The target is a polymerase nucleotidyl transferase domain-containing protein from Cyanobacteriota, possibly one domain of it: MEGSCPPTTSTVAAIRRRKRDQRIVLLRQQASALLMDHPNAHLWLFGSWARGDWDAFSDVDLLAIAPSRGEANRLAEAVLEAGMADDVLALSDQEWQERRTGDDPYWRAIGRDALRLSQP

The starting binder is a nanobody (VHH) of 123 residues: QVQLVETGGGLVQAGGSLRLSCAASGSSFRVYTIGWFRQAPGKEREFVATISYSSRHIYYADSVKGRFTISRDNGKNMVYLQMHSLKPEDTAIYYCAAGPGLYFRSESEVDYWGQGTQVTVSS

Co-folded model of the target and the binder:
């Protein structure tokens, strides 16, 4: 009778990595579709999904960036309306650059961990 | 732009309860974390509580934890601060605040302020 080898001790880690990668691919597809109506804007993923320490109850947290705060706000509202994220932060390009390179530990951590969901 | 208007302040005896309301208007209210700060006479404005759009990110100052509850009704564009077991030390002008993070603890992180509402707790 043929038996199969038991799974390796890293099987849980491999499953988690695949699930995270699949979620990110889906988010990038959703971002691409949504951004067709929002020129010069982009989306970033942050929080536990971006860091890799997510669980089944983790929020999807997105950052909407555009040349002006008004444009970023419109993108953020569209993201919420589409059900793509639970919370969305909106900043202009300049505001985002200032925060990710500034002194605030909260924003510096977001800037370190955020994953771009859209093409430049 | 976002406009914030606080209501519900007043005079209350120590041990009593009061509910503050913050009515938000203008575009993009949903993309802001909303919070409360307060300023006692002769002191700097201090953080009280914040709540994110989804209500999944809620934070309190240690001095109010367990006594105050922040909540949000996105259908009515309202944020509430329910205050119980009030102490004379809670006497302050309470300000509604809006900012772009999932929480904020410092005035420098606030984009928009309300006009403030006075809460006075008598002994």
């Amino acid at each position: 009778m043929e038996g199969s080898c038991p799974p390796t001790t890293s099987t849980v880690a491999a499953i988690r990595r695949r699930k995270r990668d699949q979620r990110i691919v889906l988010l990038r597809q959703q971002a691409s579709a949504l951004l067709m109506d929002h020129p010069n804007a982009h989306l970033w993923l942050f929080g536990s999904w971006a860091r890799g320490d997510w669980d089944a109850f983790s929020d999807v947290d997105l950052l909407a960036i555009a040349p002006s705060r008004g444009e970023a706000n419109r993108l953020a509202e569209a993201v919420l309306e589409a059900g793509m994220a639970d919370d969305v932060l909106a900043l202009s390009d300049q505001e985002w650059q200032e925060r990710r390179t500034g002194d605030d530990p909260y924003w510096r951590a977001i800037g370190r961990d955020a994953l771009r969901l859209s093409q430049p | 732009q976002v406009q914030l208007v606080e209501t519900g302040g007043g005079l209350v005896q120590a041990g009593g309860s009061l509910r503050l309301s913050c009515a938000a208007s203008g575009s993009s209210f949903r993309v802001y974390t909303i919070g409360w700060f307060r300023q006692a006479p002769g002191k700097e404005r201090e953080f009280v509580a914040t709540i994110s759009y989804s209500s999944r990110h809620i934070y309190y100052a240690d001095s109010v934890k367990g006594r105050f509850t922040i909540s949000r009704d996105n259908g009515k564009n309202m944020v509430y601060l329910q205050m119980h077991s009030l102490k004379p030390e809670d006497t302050a002008i309470y300000y509604c605040a809006a900012g772009p993070g999932l929480y904020f603890r410092s005035e420098s992180e606030v984009d928009y302020w309300g006009q403030g509402t006075q809460v006075t707790v008598s002994s």

Residues are numbered sequentially along each chain, not by an antibody scheme. The site on the target comprises acidic loops (Asp59, Asp61, Asp86, Asp87), a hydrophobic patch (Phe46, Leu89, Leu91, Tyr106, Trp107) and a helical stretch from Arg69 to Glu81. Of the nanobody's three binding loops, CDR1 lies against the helical stretch, CDR2 faces the aspartates and CDR3 covers the hydrophobic patch. All structures and effects on binding are computed rather than measured. Each trial mutates the template, the best design up to that point.

In trial 1, if we mutate His57 to Lys in CDR2 and Pro100 to Asn in CDR3, we see tighter predicted binding. His57 hydrogen-bonds to target Asp59, whereas the positively charged lysine forms salt bridges with Asp59, Asp61 and Asp87. Position 100 leaves target Leu91 to rest against Arg69 and hydrogen-bond to the Ala90 backbone. Charge complementarity is a plausible cause, although neither mutation is tested alone. Both enter the template.

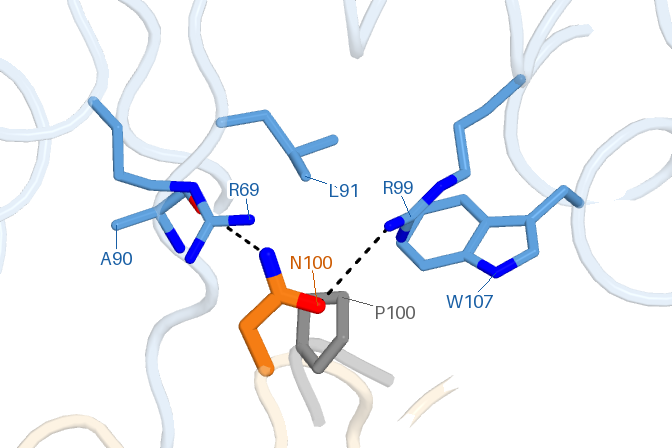
Pro100 to Asn, with the old side chain in gray, the new in orange, and target residues including Arg69, Ala90 and Leu91 in blue. Throughout, dashed lines are the polar contacts of just the one model drawn; some don't hold up in repeat predictions, and the text doesn't count them.

Trial 2 evaluates Ser28 to His in CDR1 and Ser54 to Asn in CDR2, and the verdict is a predicted loss. His28 keeps the serine's target partners, Asn73 and Glu77, and adds Arg74. Asn54, however, exchanges hydrogen bonding to target Asp87 for a bond to the Asp86 backbone, and binder Ser52 and Tyr53 also lose their bonds to Asp87. Disruption of this network may outweigh the added contact.

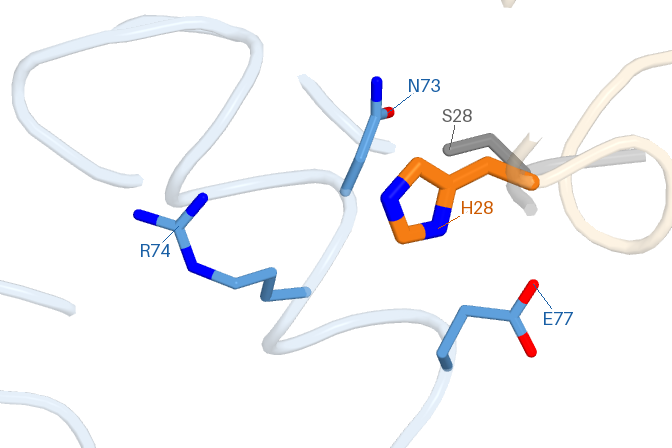
Ser28 to His, beside target Asn73, Arg74 and Glu77.

Following Ser28 to Glu and Asn100 to Trp in trial 3, the modelled complex shows impaired binding. Glu28 stays against target Asn73 and Glu77 and adds a hydrogen bond to Asn73. Trp100 abandons target Arg69 and the Ala90 backbone for Arg99 and Trp107. The large ring may fit poorly, or the new acid may sit too near Glu77. The template is kept.

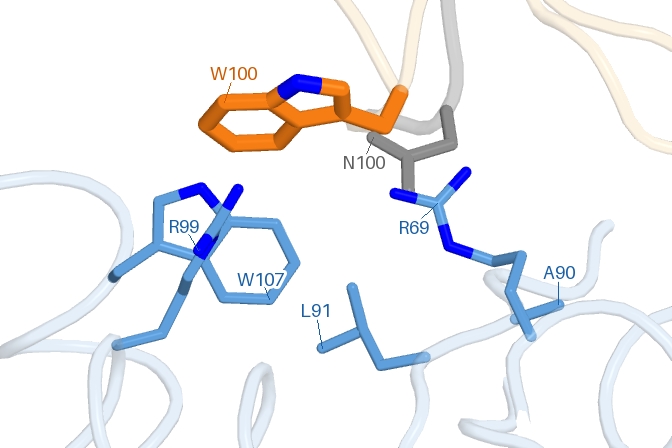
Asn100 to Trp, among target Arg69, Ala90, Arg99 and Trp107.

In trial 4, the modelled complex suggests that Tyr32 to Trp in CDR1 with Leu102 to Phe in CDR3 leaves binding about the same. Either ring at position 32 only grazes target Arg69, and Phe102 meets target Phe46, Asp87 and Leu89 just as leucine does. Neither mutation is carried forward.

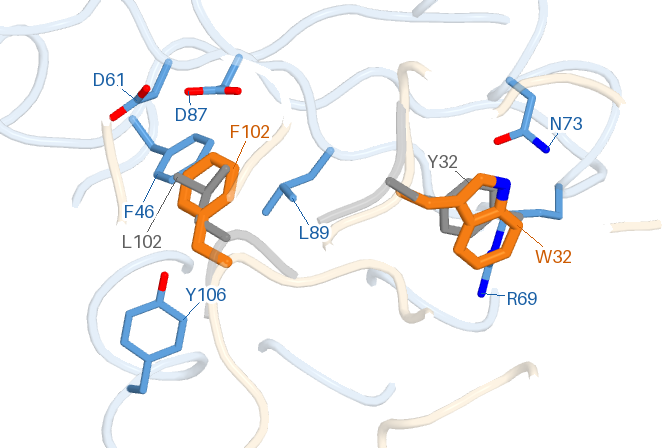
Leu102 to Phe and Tyr32 to Trp, with target Phe46, Arg69, Asp87 and Leu89.

Given Tyr32 to Arg and Ser54 to Thr in trial 5, binding is expected to be greatly diminished. Arg32 replaces a glancing contact with a positive charge beside target Arg69, which is likely repulsive. Thr54 retains a side-chain hydrogen bond to target Asp87 but leaves Asp86, and binder positions 53 and 54 lose their backbone bonds to Asp87.

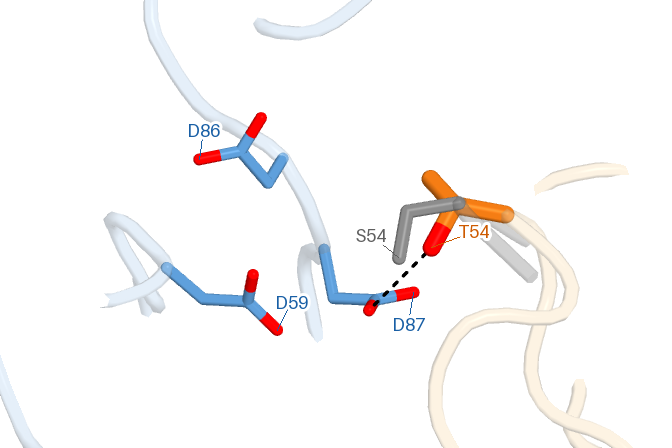
Ser54 to Thr, near target Asp59, Asp86 and Asp87.

For Asn100 to Tyr and Gly101 to Tyr in CDR3, trial 6 returns a predicted loss. Tyr100 hydrogen-bonds to target Arg69 instead of the Ala90 backbone. Where glycine only brushes target Leu89, Tyr101 lies against Tyr106 and Trp107 and hydrogen-bonds to Asp104 and Trp107. Binder Arg56 loses a bond to the target Phe57 backbone, but with so much added, the contacts do not readily explain the result.

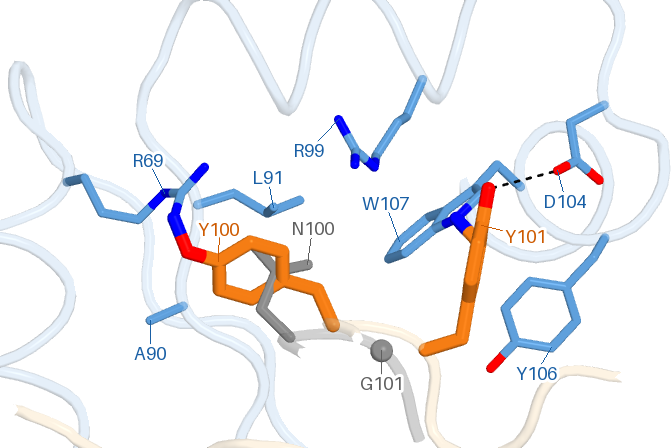
Asn100 to Tyr and Gly101 to Tyr, with target Arg69, Asp104, Tyr106 and Trp107.

If we introduce Arg56 to Phe in CDR2 and Leu102 to Ile, as in trial 7, predicted binding loosens. Phe56 touches target Asp59 and Asp86 but cannot reproduce arginine's salt bridge to Asp59 or its bond to the Phe57 backbone. Ile102 holds target Phe46 and Leu89 while trading Asp87 for Tyr106. The missing charge is a likely contributor, though it is not isolated here.

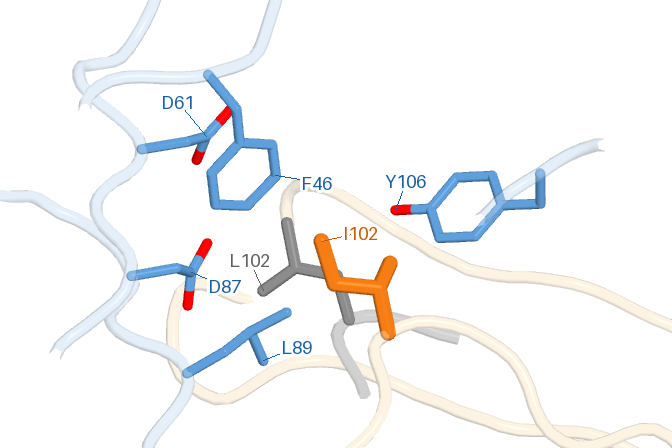
Leu102 to Ile, among target Phe46, Asp87, Leu89 and Tyr106.

In trial 8, following Arg56 to Glu alone, the complex shows weaker predicted binding. The salt bridge and backbone bond again disappear, and a carboxylate now sits near target Asp59 and Asp86. Binder Leu102 also loses contact with target Asp87. These acidic loops appear to disfavor another negative charge.

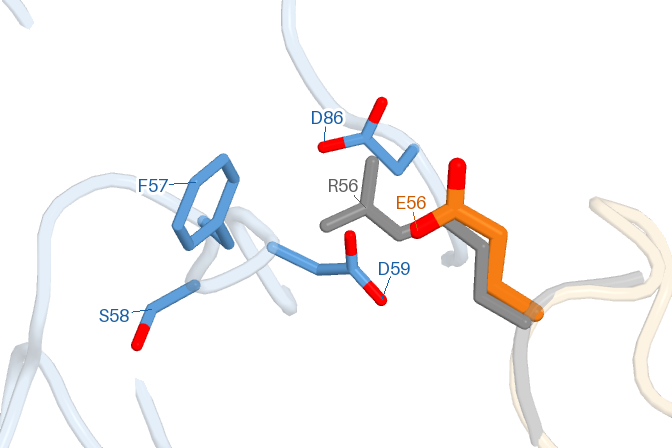
Arg56 to Glu, beside target Phe57, Asp59 and Asp86.

Modelling in trial 9 suggests that Arg56 to Lys does not appreciably change binding relative to the template. Lysine gives up the bond to the target Phe57 backbone but pairs with both Asp59 and Asp86. Together with the two preceding trials, this implies that positive charge matters more here than arginine's particular shape. The template retains Arg56.

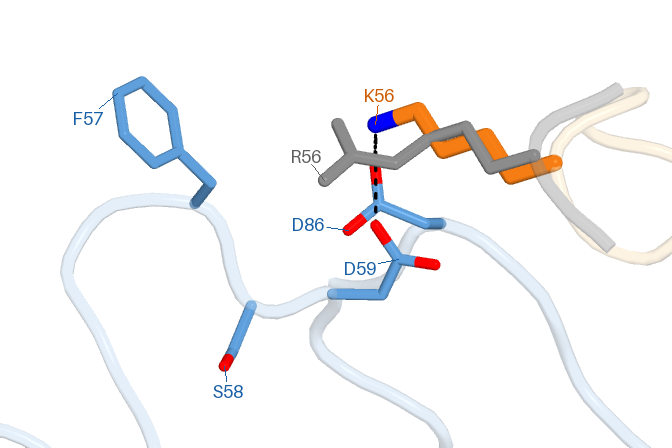
Arg56 to Lys, beside target Phe57, Asp59 and Asp86.

Given Ser52 to Gly and Tyr53 to Trp in CDR2, trial 10 predicts diminished binding. Trp53 reproduces tyrosine's contact with target Leu80 and its backbone bond to Asp87. Glycine lacks the hydroxyl through which Ser52 bonds to Asp87, and binder Lys57 and Leu102 also lose their interactions with that aspartate. A weakened network around Asp87 is again a reasonable explanation.

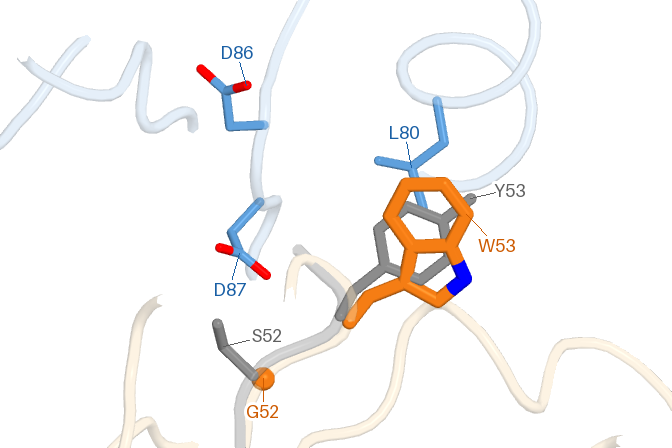
Tyr53 to Trp and Ser52 to Gly, with target Leu80, Asp86 and Asp87.

In trial 11, if we mutate Lys57 to Asp and Leu102 to Ile, we see much looser predicted binding. The salt bridges to target Asp59, Asp61 and Asp87 give way to a like charge near the latter two. Ile102 makes the same contacts as in trial 7, so the larger loss probably reflects the charge reversal.

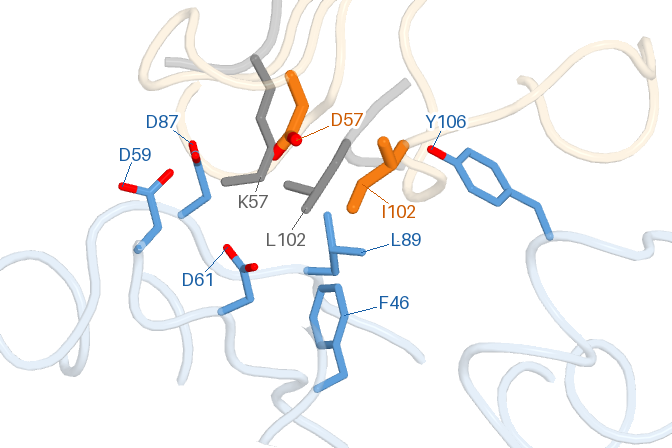
Leu102 to Ile and Lys57 to Asp, with target Phe46, Asp59, Asp61 and Asp87.

Trial 12 evaluates Asn100 to Val and Asp111 to Glu, both in CDR3, and the verdict is a predicted gain. Valine leaves target Arg69 and Ala90 to nestle against Leu91 and Trp107, a surface suited to a compact nonpolar side chain. The longer Glu111 preserves the salt bridge to target Arg69. Elsewhere, binder Tyr32 gains a hydrogen bond to Arg69, while binder Lys57 loses its bridge to target Asp87. The credit cannot be divided, and both mutations join the template.

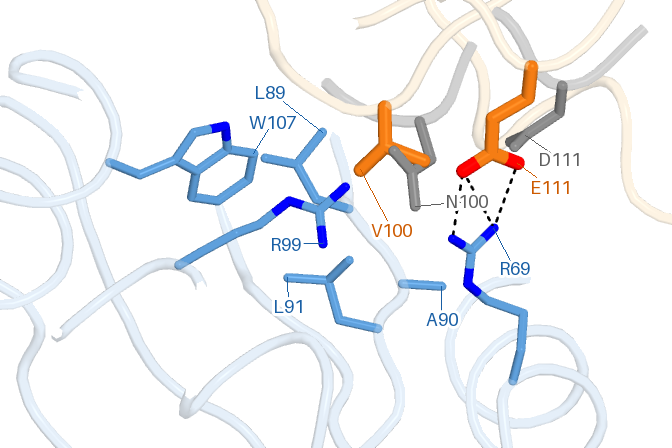
Asn100 to Val and Asp111 to Glu, with target Arg69, Leu91 and Trp107.

Following Arg30 to His in CDR1 and Tyr103 to Val in CDR3, the modelled complex of trial 13 shows impaired binding. Arg30 forms salt bridges with target Glu77 and Glu81 and leans on Leu80, whereas histidine only skims Leu80. Val103 scarcely reaches target Tyr106, against which the tyrosine rests. Either shortened side chain could account for the loss.

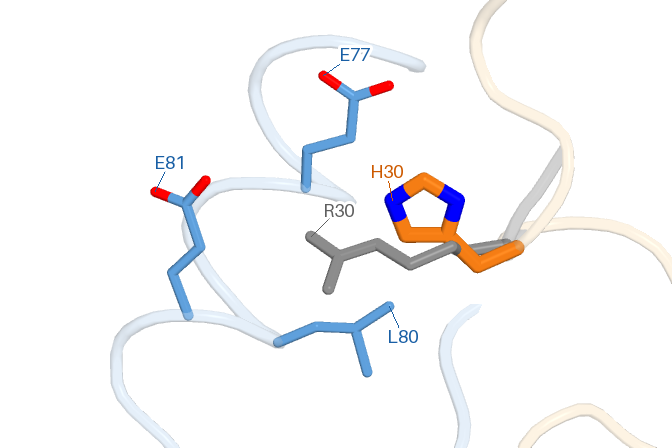
Arg30 to His, near target Glu77, Leu80 and Glu81.

In trial 14, the modelled complex suggests that Leu102 to Trp tightens binding. Tryptophan keeps leucine's contacts with target Phe46, Asp87 and Leu89 and the backbone bond to Tyr106, while leaving Asp61 and reaching Val88. The broad indole probably fills this surface more completely, since neither phenylalanine nor isoleucine packs against Val88 in the earlier trials. Trp102 enters the template.

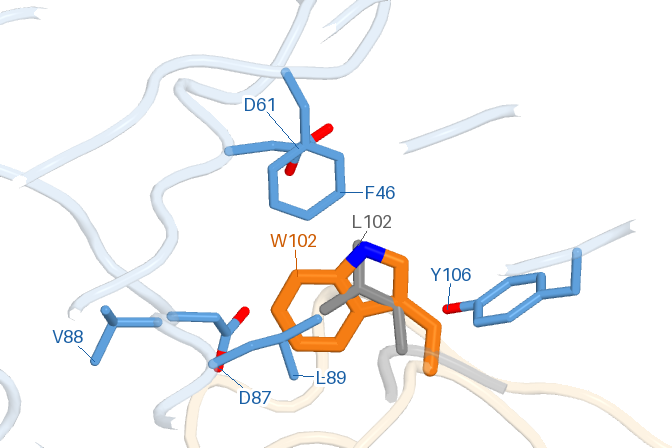
Leu102 to Trp, among target Phe46, Asp87, Val88 and Leu89.

Given Arg105 to Tyr and Glu109 to Arg in CDR3, binding in trial 15 is expected to be essentially unaltered. Tyr105 surrenders a salt bridge to target Asp104 and settles against Asp104 and Pro105. Arg109 replaces an acid near Asp104 and pairs with target Glu98 and Asp104, but approaches the like-charged Arg99. These effects may cancel, and the template is unchanged.

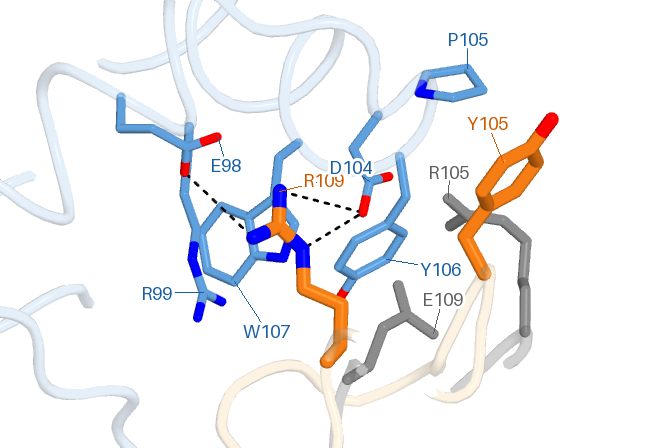
Glu109 to Arg and Arg105 to Tyr, with target Glu98, Arg99, Asp104 and Pro105.

For Tyr32 to Phe and Ser52 to Asp, trial 16 returns a large predicted loss. Without its hydroxyl, position 32 cannot hydrogen-bond to target Arg69. Asp52 turns a hydrogen bond with target Asp87 into a close approach of two negative charges. Both changes may contribute, and neither is retained.

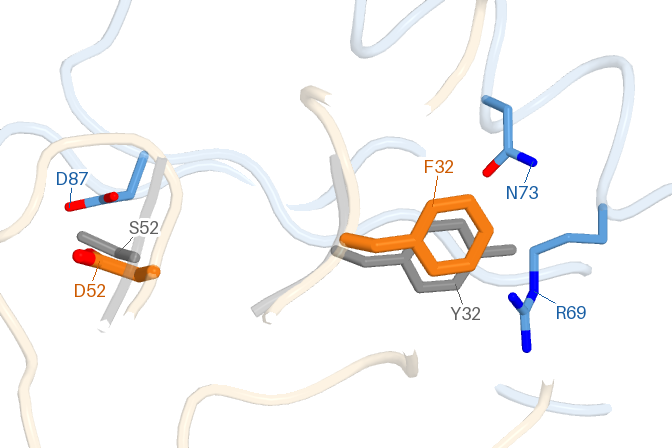
Tyr32 to Phe and Ser52 to Asp, with target Arg69, Asn73 and Asp87.

The best design, from trial 14, carries His57 to Lys, Pro100 to Val, Leu102 to Trp and Asp111 to Glu. It has a confidently modelled interface and is predicted to bind far better than the start: QVQLVETGGGLVQAGGSLRLSCAASGSSFRVYTIGWFRQAPGKEREFVATISYSSRKIYYADSVKGRFTISRDNGKNMVYLQMHSLKPEDTAIYYCAAGVGWYFRSESEVEYWGQGTQVTVSS

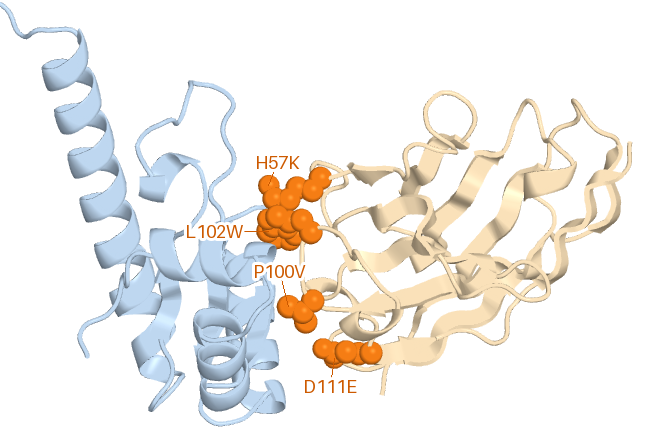
The whole final complex, with the target in pale blue, the binder in pale orange and side chains that differ from the start as orange spheres.

Against this target, the predictions favor positive side chains at binder positions 56 and 57, facing the aspartates, and serines at 52 and 54 to hydrogen-bond with target Asp87. On the hydrophobic patch they favor tryptophan at 102, the only gain traced to a single mutation. Paired mutations give less direct support for a compact valine at 100, tyrosine at 103, arginine at 30 opposite target Glu77 and Glu81, and binder Tyr32 and Glu111 opposite target Arg69. The predictions disfavor acids at 52, 56 or 57, and designs with a positive charge at 32 or a bulky aromatic at 100 also fare worse. Additional contacts alone do not assure better predicted binding.